Reshaping an antibody Fv against ParE

The target was the plasmid stabilization system protein ParE from Desulfomicrobium: MLSIKWTPPARQDILEAAKHALEEDPAKAAKLAATIFKAVEQLALFPGSAPPGRIEGTRQLNLPKLPFVIVYKIGFTELHILRILHNSRHPGHQNVP

The starting binder was an antibody Fv with these heavy and light chains: VH: QVQLQQSRAELARPGASVKMSCKASGYTFTSYFMQWVKQRPGQALEWIGYIYPADGDTKNNQKFKDKATLTADKSSSTAYMQLSSLTSDDSAVYYCARSFADKDYWGQGTTLTVSS VL: DIVLTQSPAILSVTPGDSVSLSCRASQSIDNFLHWYQQRSHESPRLLITYATTRASGIPSRFSGNGSGTDFTLNINSVETEDFGMYFCQQNYSPPATFGGGTKLEIK

Here is the predicted structure of the unmutated complex.
Amino acid sequence: MLSIKWTPPARQDILEAAKHALEEDPAKAAKLAATIFKAVEQLALFPGSAPPGRIEGTRQLNLPKLPFVIVYKIGFTELHILRILHNSRHPGHQNVP
Amino acid sequence: QVQLQQSRAELARPGASVKMSCKASGYTFTSYFMQWVKQRPGQALEWIGYIYPADGDTKNNQKFKDKATLTADKSSSTAYMQLSSLTSDDSAVYYCARSFADKDYWGQGTTLTVSS
Amino acid sequence: DIVLTQSPAILSVTPGDSVSLSCRASQSIDNFLHWYQQRSHESPRLLITYATTRASGIPSRFSGNGSGTDFTLNINSVETEDFGMYFCQQNYSPPATFGGGTKLEIK
Repeated sequence: MLSIKWTPPARQDILEAAKHALEEDPAKAAKLAATIFKAVEQLALFPGSAPPGRIEGTRQLNLPKLPFVIVYKIGFTELHILRILHNSRHPGHQNVP
Repeated sequence: QVQLQQSRAELARPGASVKMSCKASGYTFTSYFMQWVKQRPGQALEWIGYIYPADGDTKNNQKFKDKATLTADKSSSTAYMQLSSLTSDDSAVYYCARSFADKDYWGQGTTLTVSS
Repeated sequence: DIVLTQSPAILSVTPGDSVSLSCRASQSIDNFLHWYQQRSHESPRLLITYATTRASGIPSRFSGNGSGTDFTLNINSVETEDFGMYFCQQNYSPPATFGGGTKLEIK
């Protein structure tokens, strides 16, 4: 299982998503965060399980229950979480730091 | 000191079901996937699947989708595997395991013997 | 499913010999290939992770190389405690799969 490394943009992405969800209720924000953390753990366990992303050298995992995409890169012994992007806000514009 | 303590050896008849356990300690049980592995005598290891204890979500190897059912009890930090419709091919040692970066944690194994 | 093919099936050697065990993947798995040792009646023991990194507490006579599809485990100067089964395993994508094993036995 790879060590997980969150980039500063990815940390900010999850915070902004959680803030948006919190506007409805705290339980929704907590469930969103838990779902994303589970998905990142699954990627650390099987790093090649998601298809290549639009940006060379990246991969993207579409979350089945949430309108979010995890953009990541496989390092030698590390899984780099690059972005957590909302599908409807940034279709086709996935920034990588 | 991560430990995975598995239940005792099982003896069962063909057609029966058994449920074995894997009690975890030394880490946050709900935050990591638990994996299960089968080994028949003198044969290679086979990956059965995994469970995420926080929500009970599972993924099974296609070979085991109708054979093995994975569950977890968060309050006791225990993962379970139930094997159904037993045959002699199910006679094996079964391991629970949790991978870490440069170290794996394996249970001691539970031996299942299916005899007529 | 990603198939791992190990060769040879059996290596018969004398203590002090150096050996190489092969594992080939049916598709690229980057460096997500791990080597396990299993002695009789024991749980598997992780030797090499990420193709080349020795696991904690593993003697330096064990080394691994390769990436993509072709991987090698090397045992320099085999000791009597090294006899047993050796398996490669991939965790690139599910299902995780194991090779058929190489039995290292005394000549």

Numbering runs sequentially along each chain. Binder residues are always labelled heavy or light, and unlabelled residues belong to the target. Every structure and every verdict on binding here came from computation, with nothing measured.

The site began on a helix carrying K38, E41, Q42 and L45, continued into the loop from F46 to S49, and took in R59, the N-terminus and the stretch from I74 to T77. Heavy F33 lay along the helix, while heavy D55 and D57 formed salt bridges with K38. Both chains surrounded F46, and the light chain covered most of the remaining surface. Each trial was compared with the baseline, the best design up to that point.

Trial 1 combined light F32->Y and light N91->D. Basically, the pair pushed predicted binding downward, and the baseline stayed. The tyrosine kept the phenylalanine's contacts with L2, P47 and I74 and added a hydrogen bond to the G75 backbone. The aspartate still touched F46 but lost the asparagine's hydrogen bond to the L45 backbone. A negative charge unable to donate that bond may have been unwelcome, although neither substitution was tested alone.

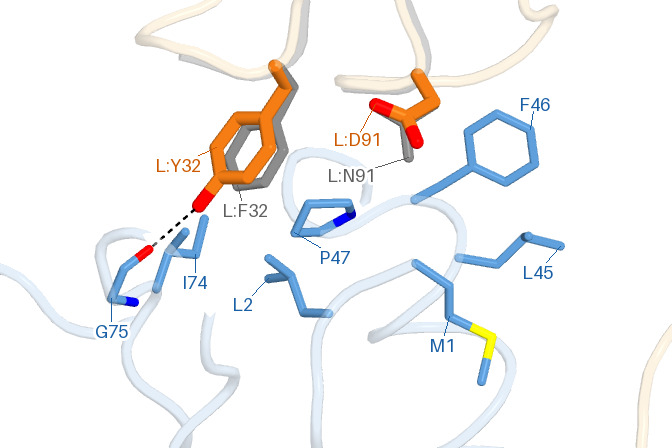
Light F32->Y and N91->D are shown near L2, L45, F46, P47, I74 and G75, with old side chains gray, new ones orange and target residues blue. The close-ups each come from a single predicted structure, whose polar contacts are dashed; the description keeps to bonds found in a majority of the models.

Trial 2 made heavy Y32->H, in CDR-H1. This probably left the binder holding the target more tightly, by prediction, and it became the baseline. Tyrosine had simply rested against E41, whereas histidine hydrogen-bonded to it. The smaller ring apparently placed a donor where the glutamate could use it.

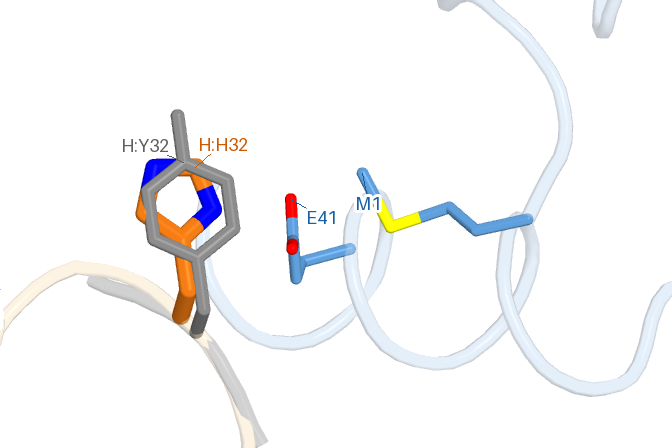
Heavy Y32->H is shown with M1 and E41.

Trial 3 brought together heavy A101->S, light D30->I and light S93->T. The outcome was a computed gain in binding, and all three were carried forward. In CDR-H3, the alanine had only grazed M1 and S3; the serine settled against S3 and made a backbone-to-backbone hydrogen bond with M1. In CDR-L3, the threonine, with its extra methyl group, exchanged faint contacts with F46 and S49 for a firmer one with G48. Light position 30 had no lasting contact before or after. Closer fit in either CDR3 loop could have helped, but the credit belonged to the group.

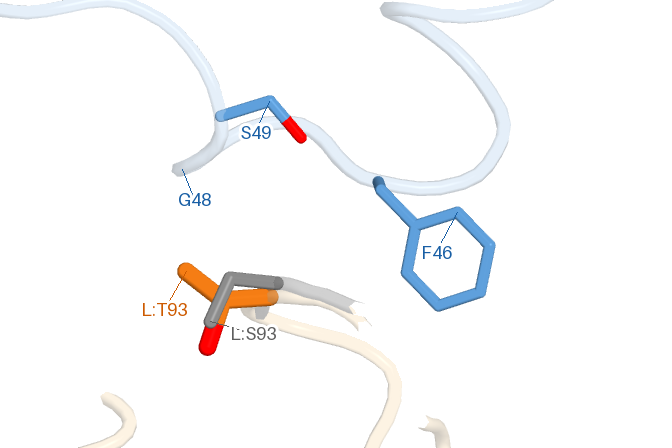
Light S93->T is shown with F46, G48 and S49.

Trial 4 paired heavy Y52->W with light T53->A. Once these were made, the binder was expected to grip about as tightly as the baseline, so neither was kept. Tryptophan retained the contact with K38 and extended to E41, while alanine gave up a slight touch on F76 and T77. Meanwhile, heavy F33 and D55 lost their packing against K38, and heavy Y50 its packing against Q42. The larger ring may have gained surface at its neighbors' expense.

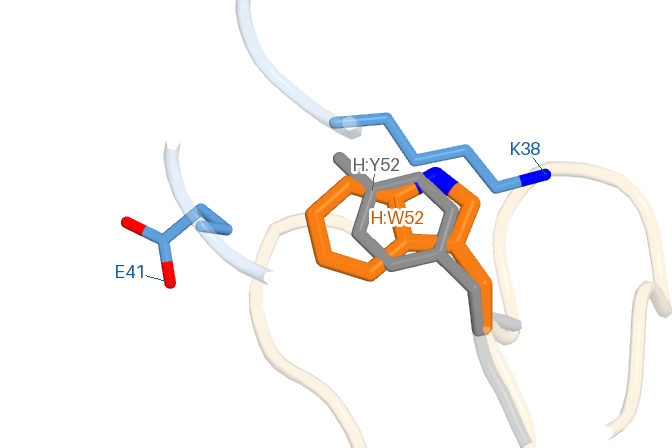
Heavy Y52->W is shown with K38 and E41.

Trial 5 introduced light F32->Y, Y92->K and P94->I. At first look, the set seemed to hurt predicted binding badly, and it was dropped. The lysine preserved the backbone hydrogen bond with G48 but lost the tyrosine's packing there and its hydrogen bond to R59. It also put a positive charge near that arginine, plausibly a poor match. Light Y32 reached only P47, letting go of L2 and I74. Light I94 still met F46, though without proline's restraint on the loop. New contacts with E41 and M1 elsewhere did not compensate.

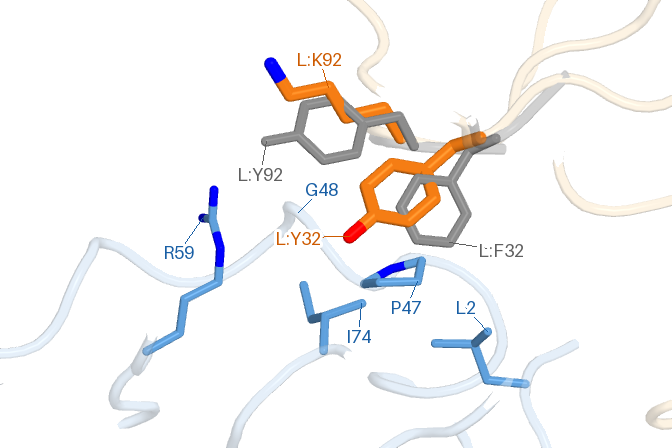
Light Y92->K and F32->Y are shown with L2, P47, G48, R59 and I74.

Trial 6 tested heavy S101->T. Applied to this binder, it was predicted to be neutral, and serine stayed. Threonine kept the contact with S3 but lacked the backbone hydrogen bond to M1, suggesting that this particular bond was dispensable.

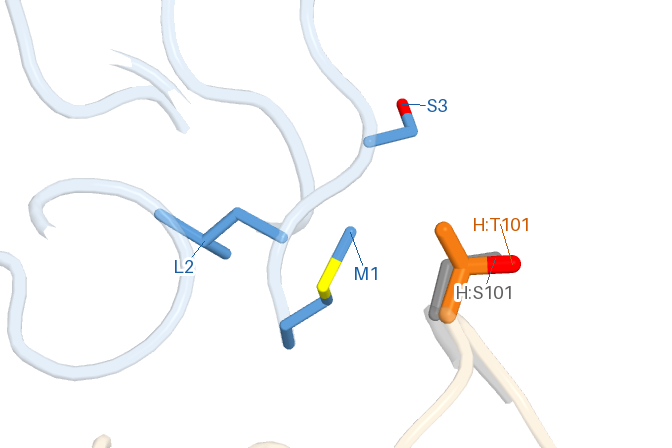
Heavy S101->T is shown with M1, L2 and S3.

Trial 7 made heavy Y50->G, in CDR-H2. In short, it sent modelled binding sharply downward and was discarded. The tyrosine had hydrogen-bonded to Q42 and lain against Q42, L45 and F46, and glycine did none of this. The losses spread: heavy H32 lost its bond to E41, and heavy F33 came away from K38 and E41. A new contact between heavy K59 and F46 was no replacement. The tyrosine therefore appeared both to engage the target and to hold its neighbors against the helix.

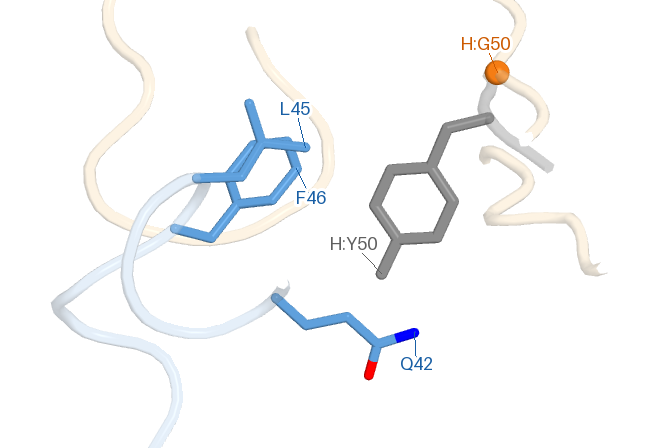
Heavy Y50->G is shown with Q42, L45 and F46.

Trial 8 combined heavy F100->S with light F32->I. According to the prediction, this probably left the binder more tightly attached, and both entered the baseline. Heavy position 100 bonded to M1 through its backbone with either side chain. Light I32 kept P47 but gave up L2 and I74. These contacts did not explain the gain. Removing bulky rings might have let the loops settle more comfortably, but the separate contributions were unknown.

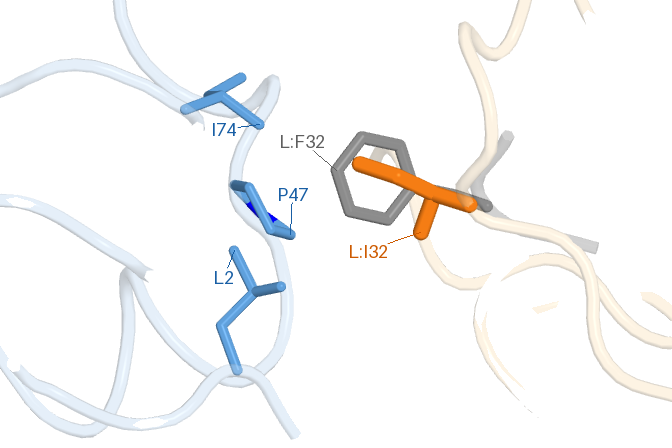
Light F32->I is shown with L2, P47 and I74.

Trial 9 tried heavy S31->L, in CDR-H1. The outcome was no real change in computed binding, and serine remained. Both side chains merely brushed E41, so the added hydrophobic bulk seemed to find nothing useful to cover.

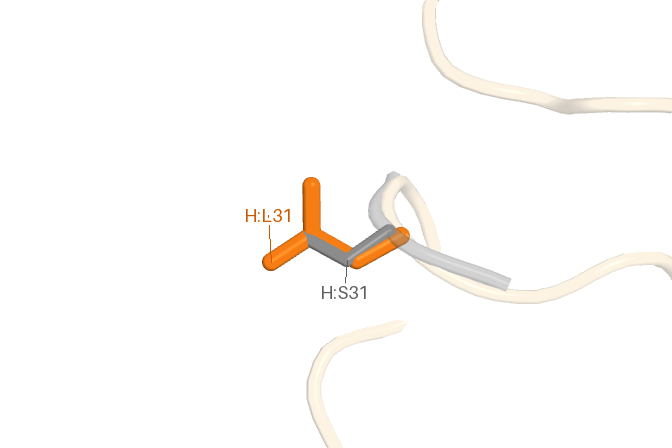
Heavy S31->L is shown, with no target residue near enough to be drawn.

Trial 10 paired heavy F33->W with light T52->P. With both in place, the expected grip was about that of the baseline, which stood. Tryptophan covered K38, E41, Q42 and L45 as phenylalanine had, and added a hydrogen bond to the K38 backbone. Proline turned a faint contact with F76 into a closer one, and light N31 also moved against F76. The helix evidently had room for a larger ring, but a richer set of contacts brought no predicted benefit.

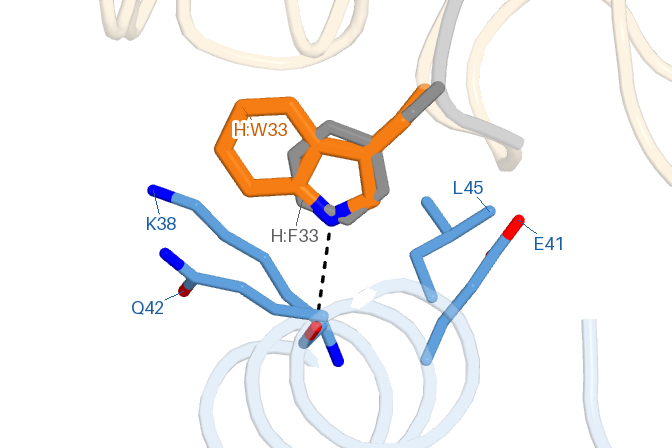
Heavy F33->W is shown with K38, E41, Q42 and L45.

Trial 11 made heavy F33->I and D55->V. On a quick reading, they seemed to weaken predicted binding, and both were left behind. Isoleucine held E41, Q42 and L45 but fell short of K38. Valine still touched K38 but could not form the aspartate's salt bridge. Heavy Y52 picked up E41, while heavy S99 lost a hydrogen bond to the M1 backbone. Both substitutions reduced engagement of the same lysine, a plausible cause of the decline that could not be pinned on either.

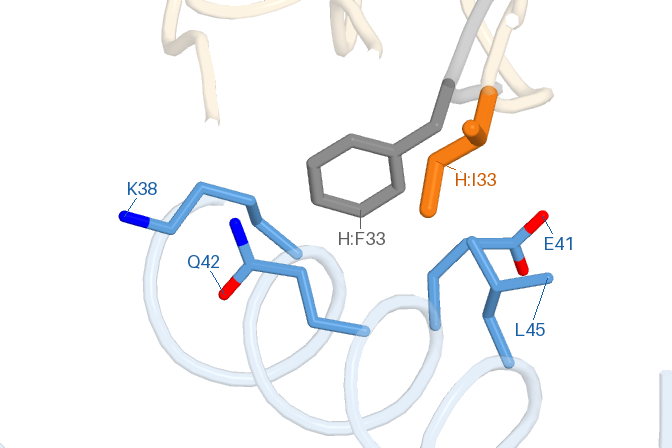
Heavy F33->I is shown with K38, E41, Q42 and L45.

Trial 12 changed CDR-L2 with light Y50->F and T52->A. For this binder, the pair was predicted to be neutral, and it was not adopted. Phenylalanine stayed against M1, L2 and T77 but, lacking a hydroxyl, lost the hydrogen bonds to the M1 and L2 backbones. Alanine shed a marginal contact with F76, and the bond from heavy S99 to M1 disappeared too. Those polar contacts seemed to matter little while the ring remained, perhaps because water could replace them.

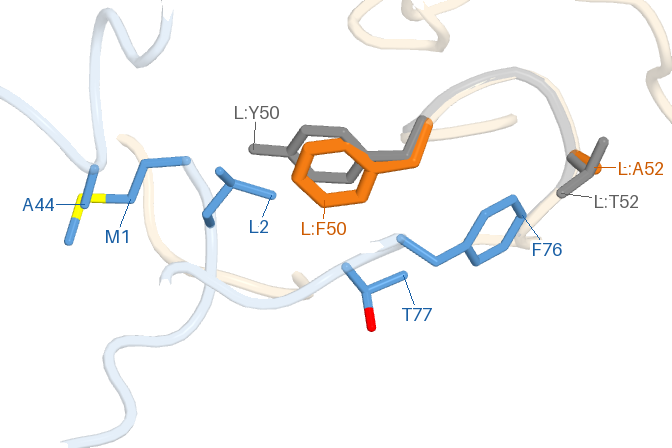
Light Y50->F and T52->A are shown with M1, L2, A44, F76 and T77.

Trial 13 combined heavy S100->V and light Y92->W. Essentially, they moved modelled binding nowhere, so the baseline held. Tryptophan kept the backbone bond with G48 and traded the hydrogen bond to R59 for broad contact across P47, G48, R59 and I74. Light I30 also closed onto I74. Valine lost the backbone bond with M1, which heavy S101 took over while leaving S3. A wider aromatic face may have made up for the missing hydroxyl.

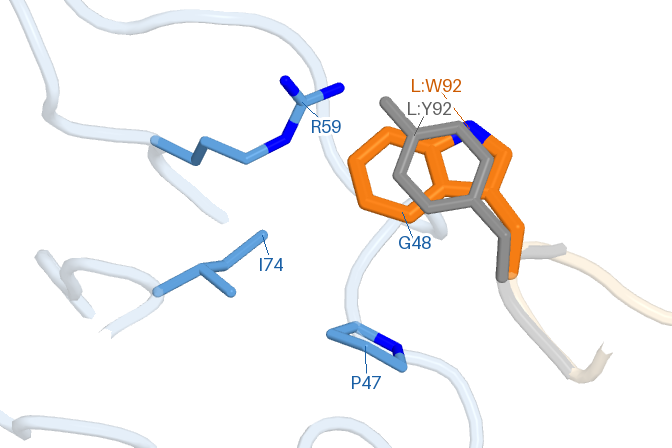
Light Y92->W is shown with P47, G48, R59 and I74.

Trial 14 joined two reversions, heavy H32->Y and S100->F, with light Y92->G. Together they probably left the binder far more loosely bound, as modelled, and none was kept. Heavy Y32 went back to resting on E41 without a hydrogen bond, and heavy F100 only skimmed M1. Glycine retained the backbone bond with G48 but lost the ring's packing and the link to R59. Other heavy chain contacts with K38, M1 and S3 fell away, although light T53 gained T77. With losses across the site, no single cause could be assigned.

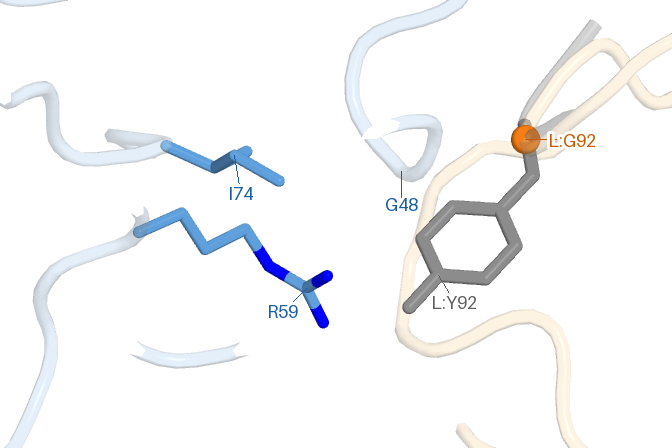
Light Y92->G is shown with G48, R59 and I74.

Trial 15 tested heavy D57->S, in CDR-H2. The result was essentially unchanged predicted binding, and aspartate stayed. A hydrogen bond to K38 replaced the salt bridge and the packing against that lysine. With heavy D55 still supplying a negative charge, a neutral polar partner appeared sufficient here.

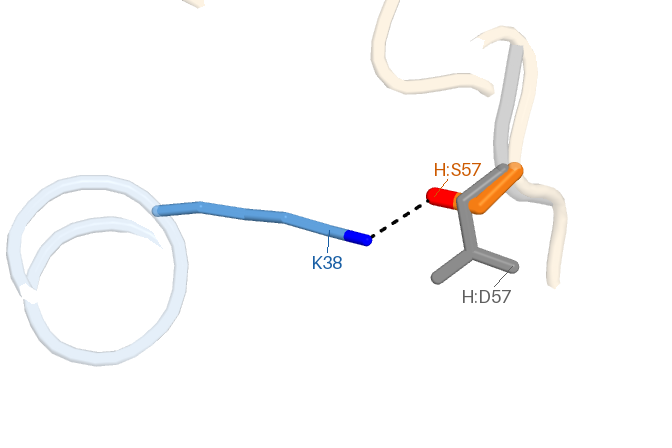
Heavy D57->S is shown with K38.

Trial 16 made light Y92->G alone. Once it was made, the binder was expected to grip far more loosely than the baseline, and it was rejected. Again the backbone bond with G48 survived, while the packing on that glycine and the bond to R59 vanished. Heavy S99 and light Y50 also lost hydrogen bonds to M1, and light N31 lost its bond to F76. This substitution was thus enough to cause a large drop without the reversions. Set beside the lysine and tryptophan variants, it suggested that an aromatic ring here steadied the surrounding interface.

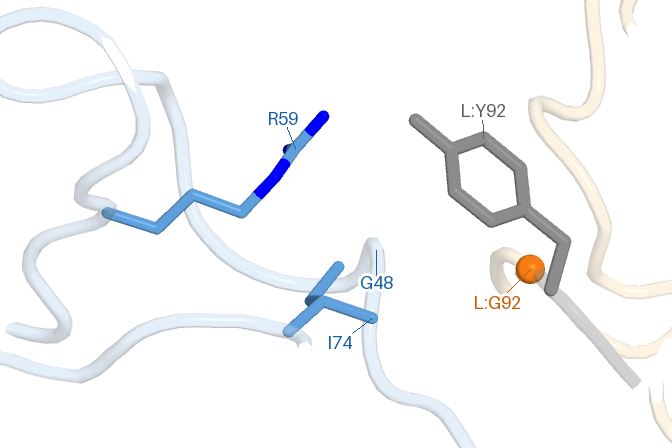
Light Y92->G is shown with G48, R59 and I74.

Trial 17 paired heavy Y52->K with light N31->Y. At a glance, they seemed to damage predicted binding severely, and the baseline stayed. The modelled complex was too uncertain for new contacts to be read. Previously, heavy Y52 had lain against K38, and light N31 had hydrogen-bonded to the F76 backbone. Lysine might have repelled K38, or tyrosine might have crowded the F76 loop, but both explanations remained conjecture.

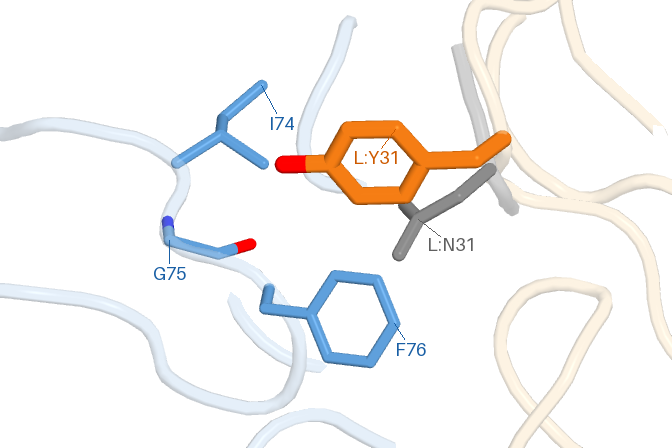
Light N31->Y, laid onto the earlier design's pose, is shown with I74, G75 and F76.

Trial 18 introduced heavy K59->R, light I30->L and light N91->R. In this binder, the set was predicted to be neutral, and it was not carried forward. Heavy position 59 stayed out of stable contact, while leucine firmed up a slight touch on I74. Light R91 kept F46 but lost the hydrogen bond to L45. That bond therefore seemed inessential, and its loss alone was an unlikely explanation for the decline with aspartate in trial 1.

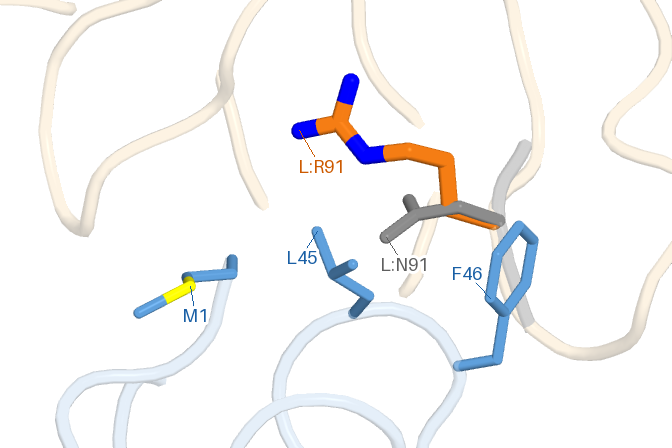
Light N91->R is shown with M1, L45 and F46.

The best design overall was the one from trial 8, carrying heavy Y32->H, F100->S and A101->S with light D30->I, F32->I and S93->T. It was predicted to bind far better than the start, and its interface was modelled with confidence.

Its sequences were: VH: QVQLQQSRAELARPGASVKMSCKASGYTFTSHFMQWVKQRPGQALEWIGYIYPADGDTKNNQKFKDKATLTADKSSSTAYMQLSSLTSDDSAVYYCARSSSDKDYWGQGTTLTVSS VL: DIVLTQSPAILSVTPGDSVSLSCRASQSIINILHWYQQRSHESPRLLITYATTRASGIPSRFSGNGSGTDFTLNINSVETEDFGMYFCQQNYTPPATFGGGTKLEIK

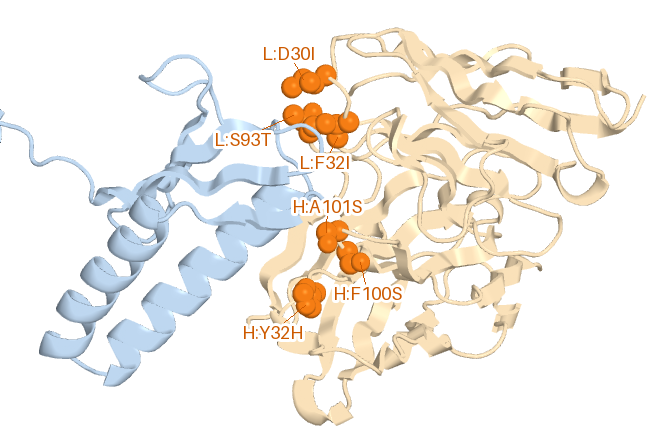
The whole final complex is shown with the target pale blue, the binder pale orange and the side chains that differ from the start as orange spheres.

So what did this target want? Above all, the predictions favored large aromatic side chains at two positions: heavy Y50, against Q42 and F46, and light Y92, against G48 and R59, where tryptophan also appeared acceptable. F46 stayed enclosed by heavy W47 and Y50 and light N91, P94 and A96, though not all of these were varied.

Along the helix, the predictions favored histidine at heavy 32 to bond with E41, and were consistent with aromatic rings at heavy 33 and 52 and an acid at heavy 55 for K38. Serine sufficed at heavy 57. Near the N-terminus and the P47 loop, the favored design had serines at heavy 100 and 101, isoleucine at light 32 and threonine at light 93, all of which arrived in groups. Light 50 seemed able to do without its hydroxyl.

The clearest thing to avoid, by these predictions, was glycine at heavy 50 or light 92. Combinations that put lysine near K38 or R59, stripped away partners of K38, or included tyrosine at light 31 or 32 or aspartate at light 91 also fared poorly, with the blame less certain. Extra bulk or extra hydrogen bonds did not reliably improve predicted binding.